# Substitutions in a minibinder against an Lcl C-terminal domain-containing protein

The target is a bacterial Lcl C-terminal domain-containing protein.

Target sequence: MKKIMLLCMGLFLTACAPNHSFVFLDQTAVDQGTGLVWSKNANLPGKPLLWKADDNVYSFVQKLNSDNYAGYADWRVPTKDEMAELIAYAKSLGYDKNKLETWPFQKLRQLGFIDVRDYDYWTSTRRSPEELWVADLASGQILPKSEAKPYYLWPVRGGNRSK

Starting binder sequence: MTVEEVLEVINSFSPEQLREYAEKYGLDLDEYDESFDKVLEAIVEEAGFPAEELDLTDEERRFLFHNFREKANQ

All structures and binding outcomes here are predicted, not measured.

1. The first variant combines E31F, E60L, F63Y and R69E, and binding is expected to fall sharply relative to the starting sequence, which remains the parent. In the parent, F63 on the binder's fourth helix nestles against target N98, K99, L100 and W103, while E60 grazes L100. Binder E31 forms a salt bridge with target K149, and binder R69 hydrogen-bonds to target Q141. The variant cannot be placed reliably, and no single substitution can be blamed.

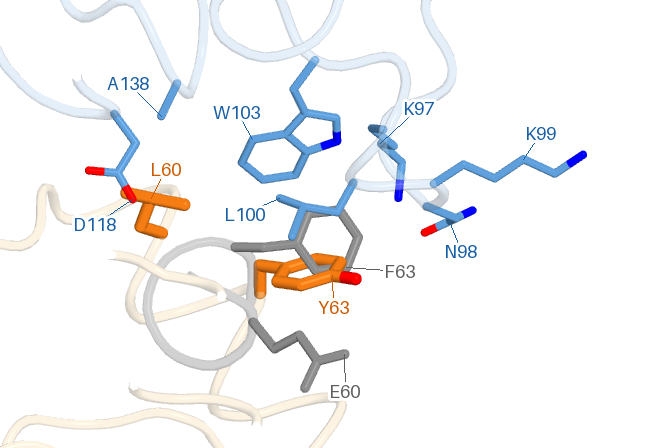
F63Y and E60L near target K97–L100 and W103, with old side chains gray, new ones orange and target residues blue. These views use one predicted model apiece and draw its polar contacts as dashes; only those that persist from model to model count as bonds in the text.

2. With E60D, the predicted interaction suffers. The shorter acid loses its light touch on target L100, and the binder shifts. Binder D30 and Y32 gain contacts with target K149 and Y119, but binder L7 and E59 stop packing against target N98 and F105. The lost packing may outweigh the new polar contacts, and E60 stays.

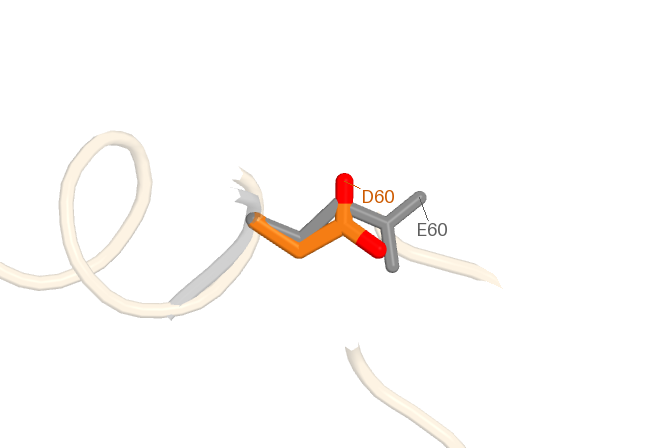
E60D, with the old binder laid onto the new pose.

3. H66Y is computed to be roughly equivalent to the parent sequence. On the fourth helix, histidine lies against target W103 and S139; tyrosine lies against W103 and A138 and hydrogen-bonds to D136. Either ring can evidently cover the tryptophan, and the added bond brings no clear advantage. The substitution is not kept.

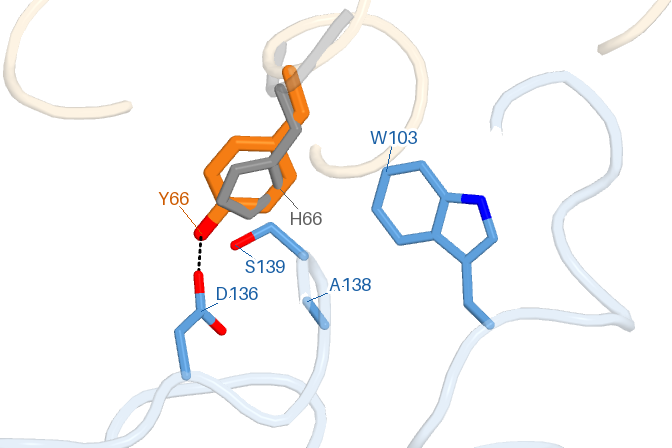
H66Y with target W103, D136, A138 and S139.

4. The predicted consequence of L7A is weakened binding. Leucine reaches from the binder's first helix to target N98, whereas alanine makes no lasting contact. A new hydrogen bond between binder E31 and target Y119 apparently fails to make up for that packing, so L7 is retained.

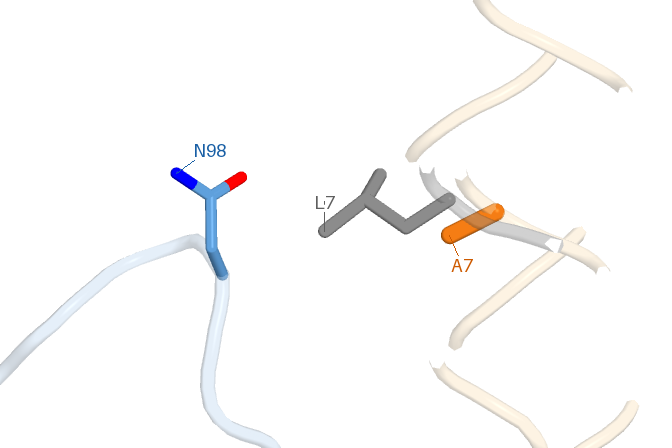
L7A with target N98.

5. N67L yields a binder predicted to grip the target more firmly. Asparagine, on the fourth helix, hydrogen-bonds to target K97, including its backbone; leucine gives this up to pack against target W103. Covering the broad indole ring with a nonpolar side chain plausibly pays more than bonds for which water competes. Binder E4 also no longer sits near the like-charged target E101. This variant becomes the parent sequence.

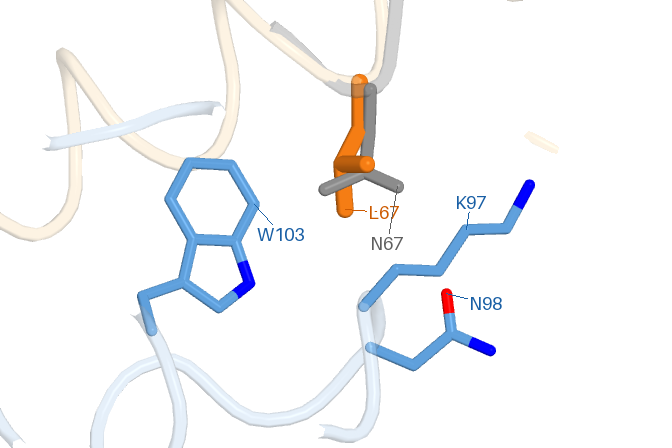
N67L with target K97, N98 and W103.

6. Together, E31K, E59R, F63E and E70D greatly weaken the modelled interface and are discarded. In the parent, binder E31, E59 and E70 pair with target K149, R109 and K97, respectively. The variant reverses two of these charges, shortens the third acid and puts a carboxylate in place of the packed phenylalanine. Repulsion and lost packing are both plausible, but no dependable arrangement emerges to distinguish them.

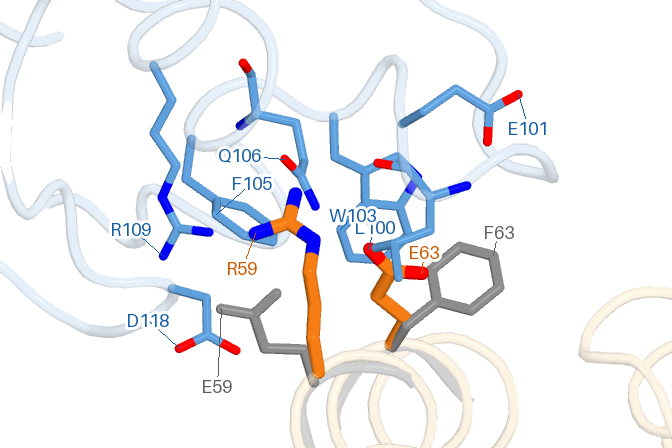
E59R and F63E laid onto the earlier pose, near target L100, W103, F105, R109 and D118.

7. Once H66R and L67R are introduced, binding is expected to increase. Binder R66 keeps the histidine's packing against target W103 and A138, adding contact with S139, a salt bridge to D136 and a hydrogen bond to the D118 backbone. Binder R67 still lies on target W103, and also packs against K97 and hydrogen-bonds to its backbone and to N98, despite the lysine's like charge. Arginine's long stem and polar tip seem to suit a tryptophan ringed by polar groups, though neither substitution is tested alone. Both enter the parent sequence.

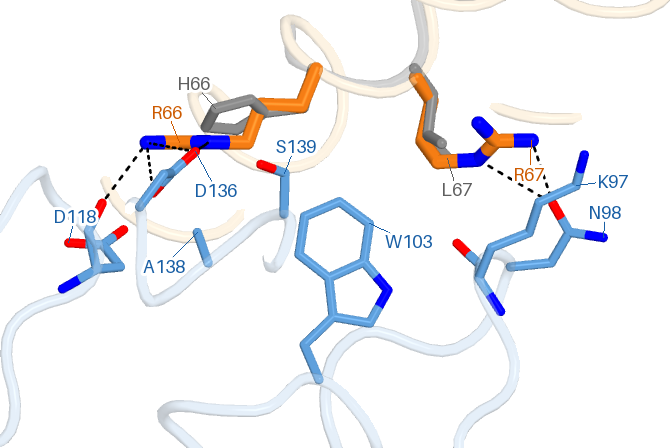
H66R and L67R with target K97, N98, W103, D118 and D136.

8. With L7I, E31K, E59D and R62A, the predicted interaction suffers badly, and the parent stands. The variant finds no convincing position on the target. Alanine cannot reproduce binder R62's salt bridge to target D118 or its packing against Y119, and lysine cannot pair with target K149. The other substitutions may disturb binder L7's fit against target N98 and E59's reach to target F105 and R109. Their separate costs are unknown.

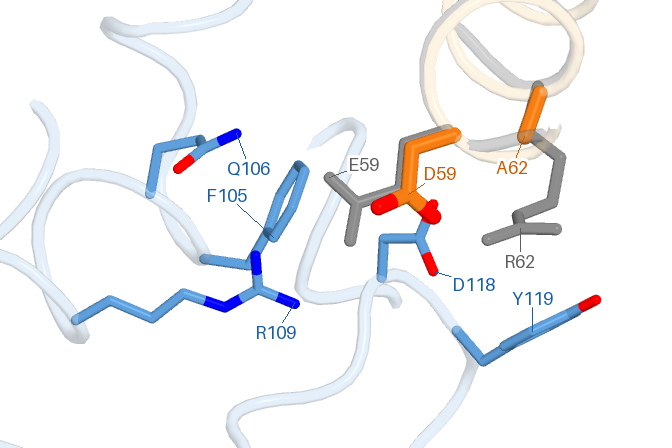
E59D and R62A laid onto the earlier pose, near target F105, R109, D118 and Y119.

9. F63I alone is computed to be far worse than the parent sequence. Where phenylalanine fits against target N98, K99, L100 and W103, isoleucine leaves the binder without a reliable placement. Hydrophobicity alone therefore seems insufficient: a shorter, β-branched side chain probably cannot fill the space of the flat ring. F63 stays.

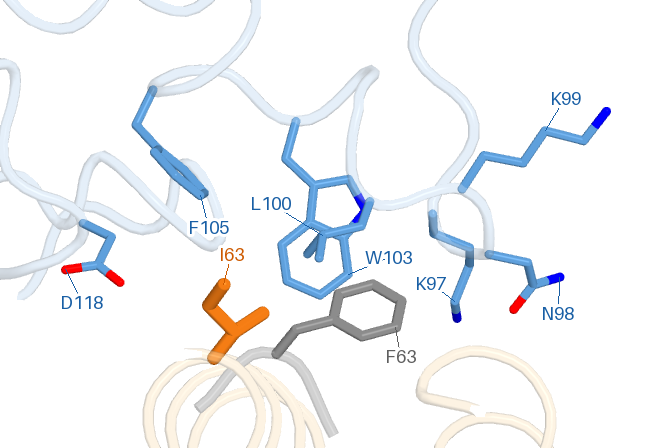
F63I with target K97–L100, W103 and F105.

10. The expected consequence of R67Y with E70D is greatly weakened binding, and neither is kept. Tyrosine hydrogen-bonds to target K97 and N98 but lacks the arginine's packing against K97 and W103. One helical turn along, aspartate loses the glutamate's salt bridge to K97 and only brushes target Q141. Either loss could matter, although the first agrees with the gain seen when N67L brings binder position 67 against W103.

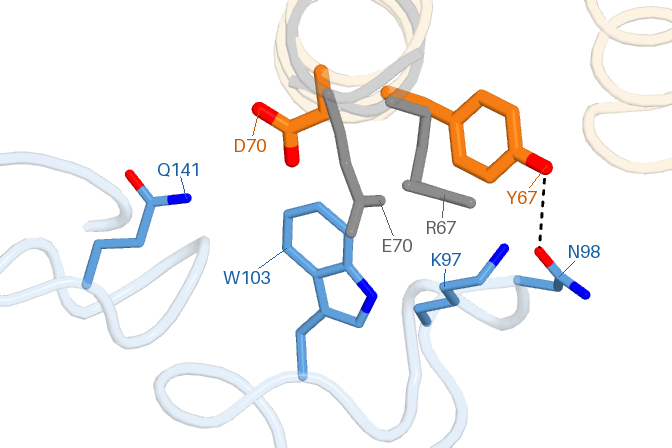
R67Y and E70D with target K97, N98, W103 and Q141.

11. F63N, R67E, R69D and E70Y yield a binder predicted to hold the target far less firmly, so the parent is unchanged. No trustworthy complex emerges. The substitutions remove the ring and one arginine that lie on target W103, along with the acid that pairs with target K97. Binder R69 only skims target D136 and Q141 in the parent, so its replacement may matter least.

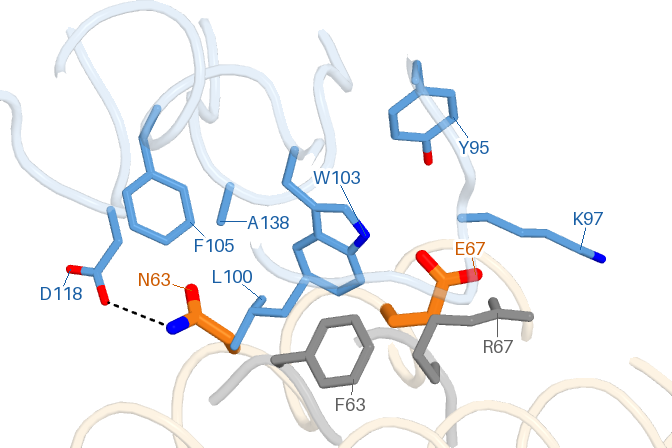
F63N and R67E with target Y95, K97, L100 and W103.

12. L54I leaves the modelled interface about as strong as before. This binder loop position makes no persistent contact with the target as either leucine or isoleucine, which probably explains its indifference to the change in branching. The parent sequence stays as it is.

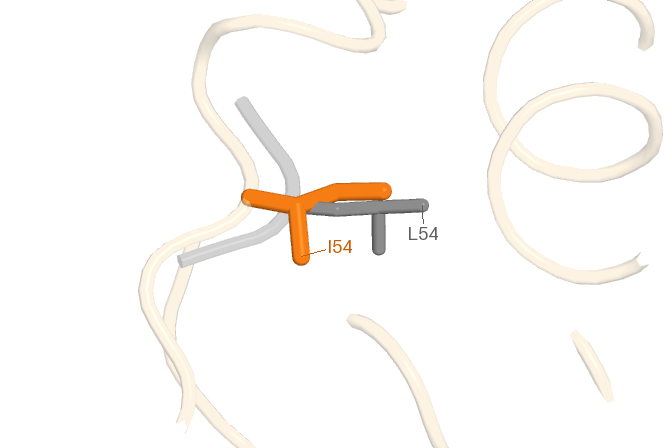
L54I in a binder loop.

13. With N11Q, V39A, L54I and A72V, binding is expected to increase over the parent sequence. On the first helix, the longer glutamine just reaches target N98, where asparagine has no stable contact. The other positions do not engage the target before or after, and binder E31 loses its salt bridge to target K149. These contacts do not explain the gain. All four substitutions are carried forward.

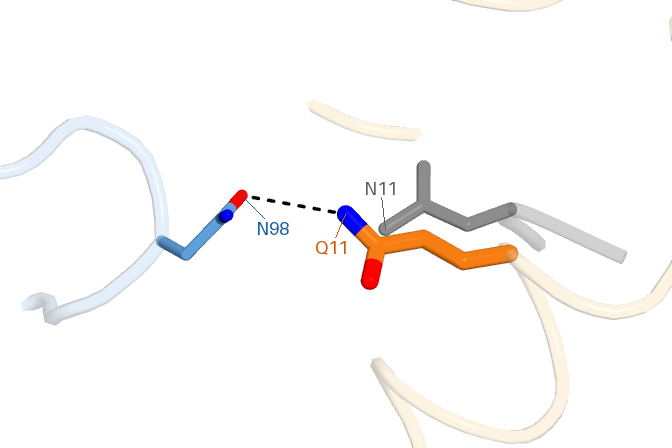
N11Q with target N98.

14. With Q11H and F63V, the predicted interaction suffers severely, and both are dropped. The variant has no well-defined binding position. Binder Q11 merely grazes target N98 in the parent, whereas F63 packs along N98–L100 and W103. Valine, β-branched and even smaller than the isoleucine tried earlier, is the likelier cause.

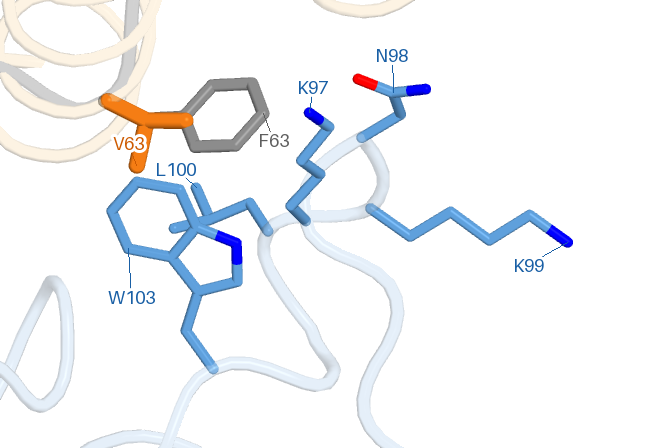
F63V laid onto the earlier pose, near target K97–L100 and W103.

15. The combination of I10V, S14T, R66H and E70D is computed to be about level with the parent sequence and is not adopted. Binder positions 10 and 14 make no sustained target contact. Histidine keeps the packing on target W103 but loses the arginine's links to A138, D118 and D136, while aspartate loses the salt bridge to target K97. Unless the other substitutions compensate, these links are dispensable, which points to position 67 as the larger influence in variants 7 and 10.

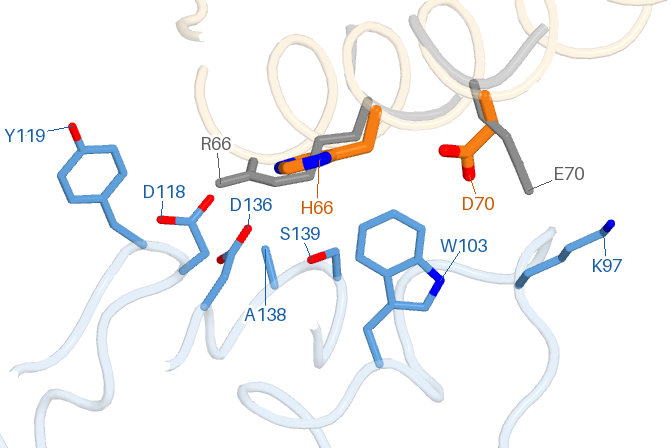
R66H and E70D with target K97, W103, D118, D136 and A138.

16. The predicted consequence of F63M is weakened binding. Flexible methionine preserves packing against target N98, L100 and W103 but loses K99, while binder R62 gains packing and a hydrogen bond with target Y119. Methionine seems to imitate the ring better than isoleucine does, without matching its broad face. F63 is retained.

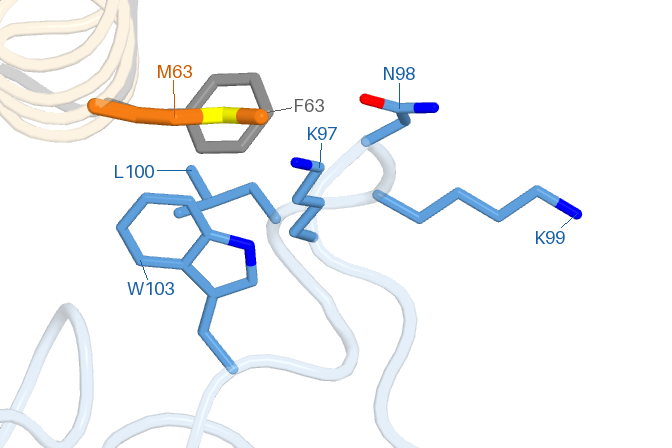
F63M with target K97–L100 and W103.

The best design is variant 13, which carries N11Q, V39A, L54I, H66R, N67R and A72V relative to the start. Its interface is modelled with confidence, and it is predicted to bind far better than the starting sequence.

Final binder sequence: MTVEEVLEVIQSFSPEQLREYAEKYGLDLDEYDESFDKALEAIVEEAGFPAEEIDLTDEERRFLFRRFREKVNQ

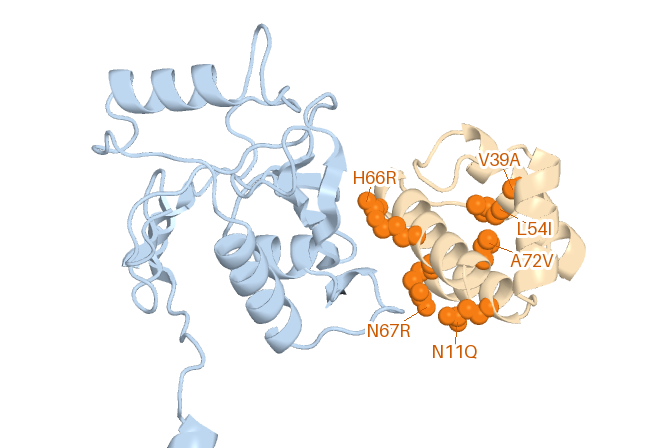
The final complex, with the target pale blue, the binder pale orange and side chains that differ from the start as orange spheres.

The predictions favor a binder whose fourth helix covers target W103 and the K97–L100 loop. Phenylalanine is preferred at binder position 63. Position 67 appears to need a side chain that packs on W103, such as leucine or arginine, the latter also hydrogen-bonding to the loop. Position 66 is more permissive, with histidine, tyrosine and arginine all reaching W103.

Around this center, the predictions favor binder L7 against target N98 and glutamate over aspartate at binder position 60. Binder E59, R62 and E70 complement target R109, D118 and K97, although none is tested alone and the last pair appears expendable. The changes to avoid are replacing F63, especially with a β-branched residue, trimming L7, giving up W103 packing at position 67 for hydrogen bonds alone, and disrupting several charge pairs at once.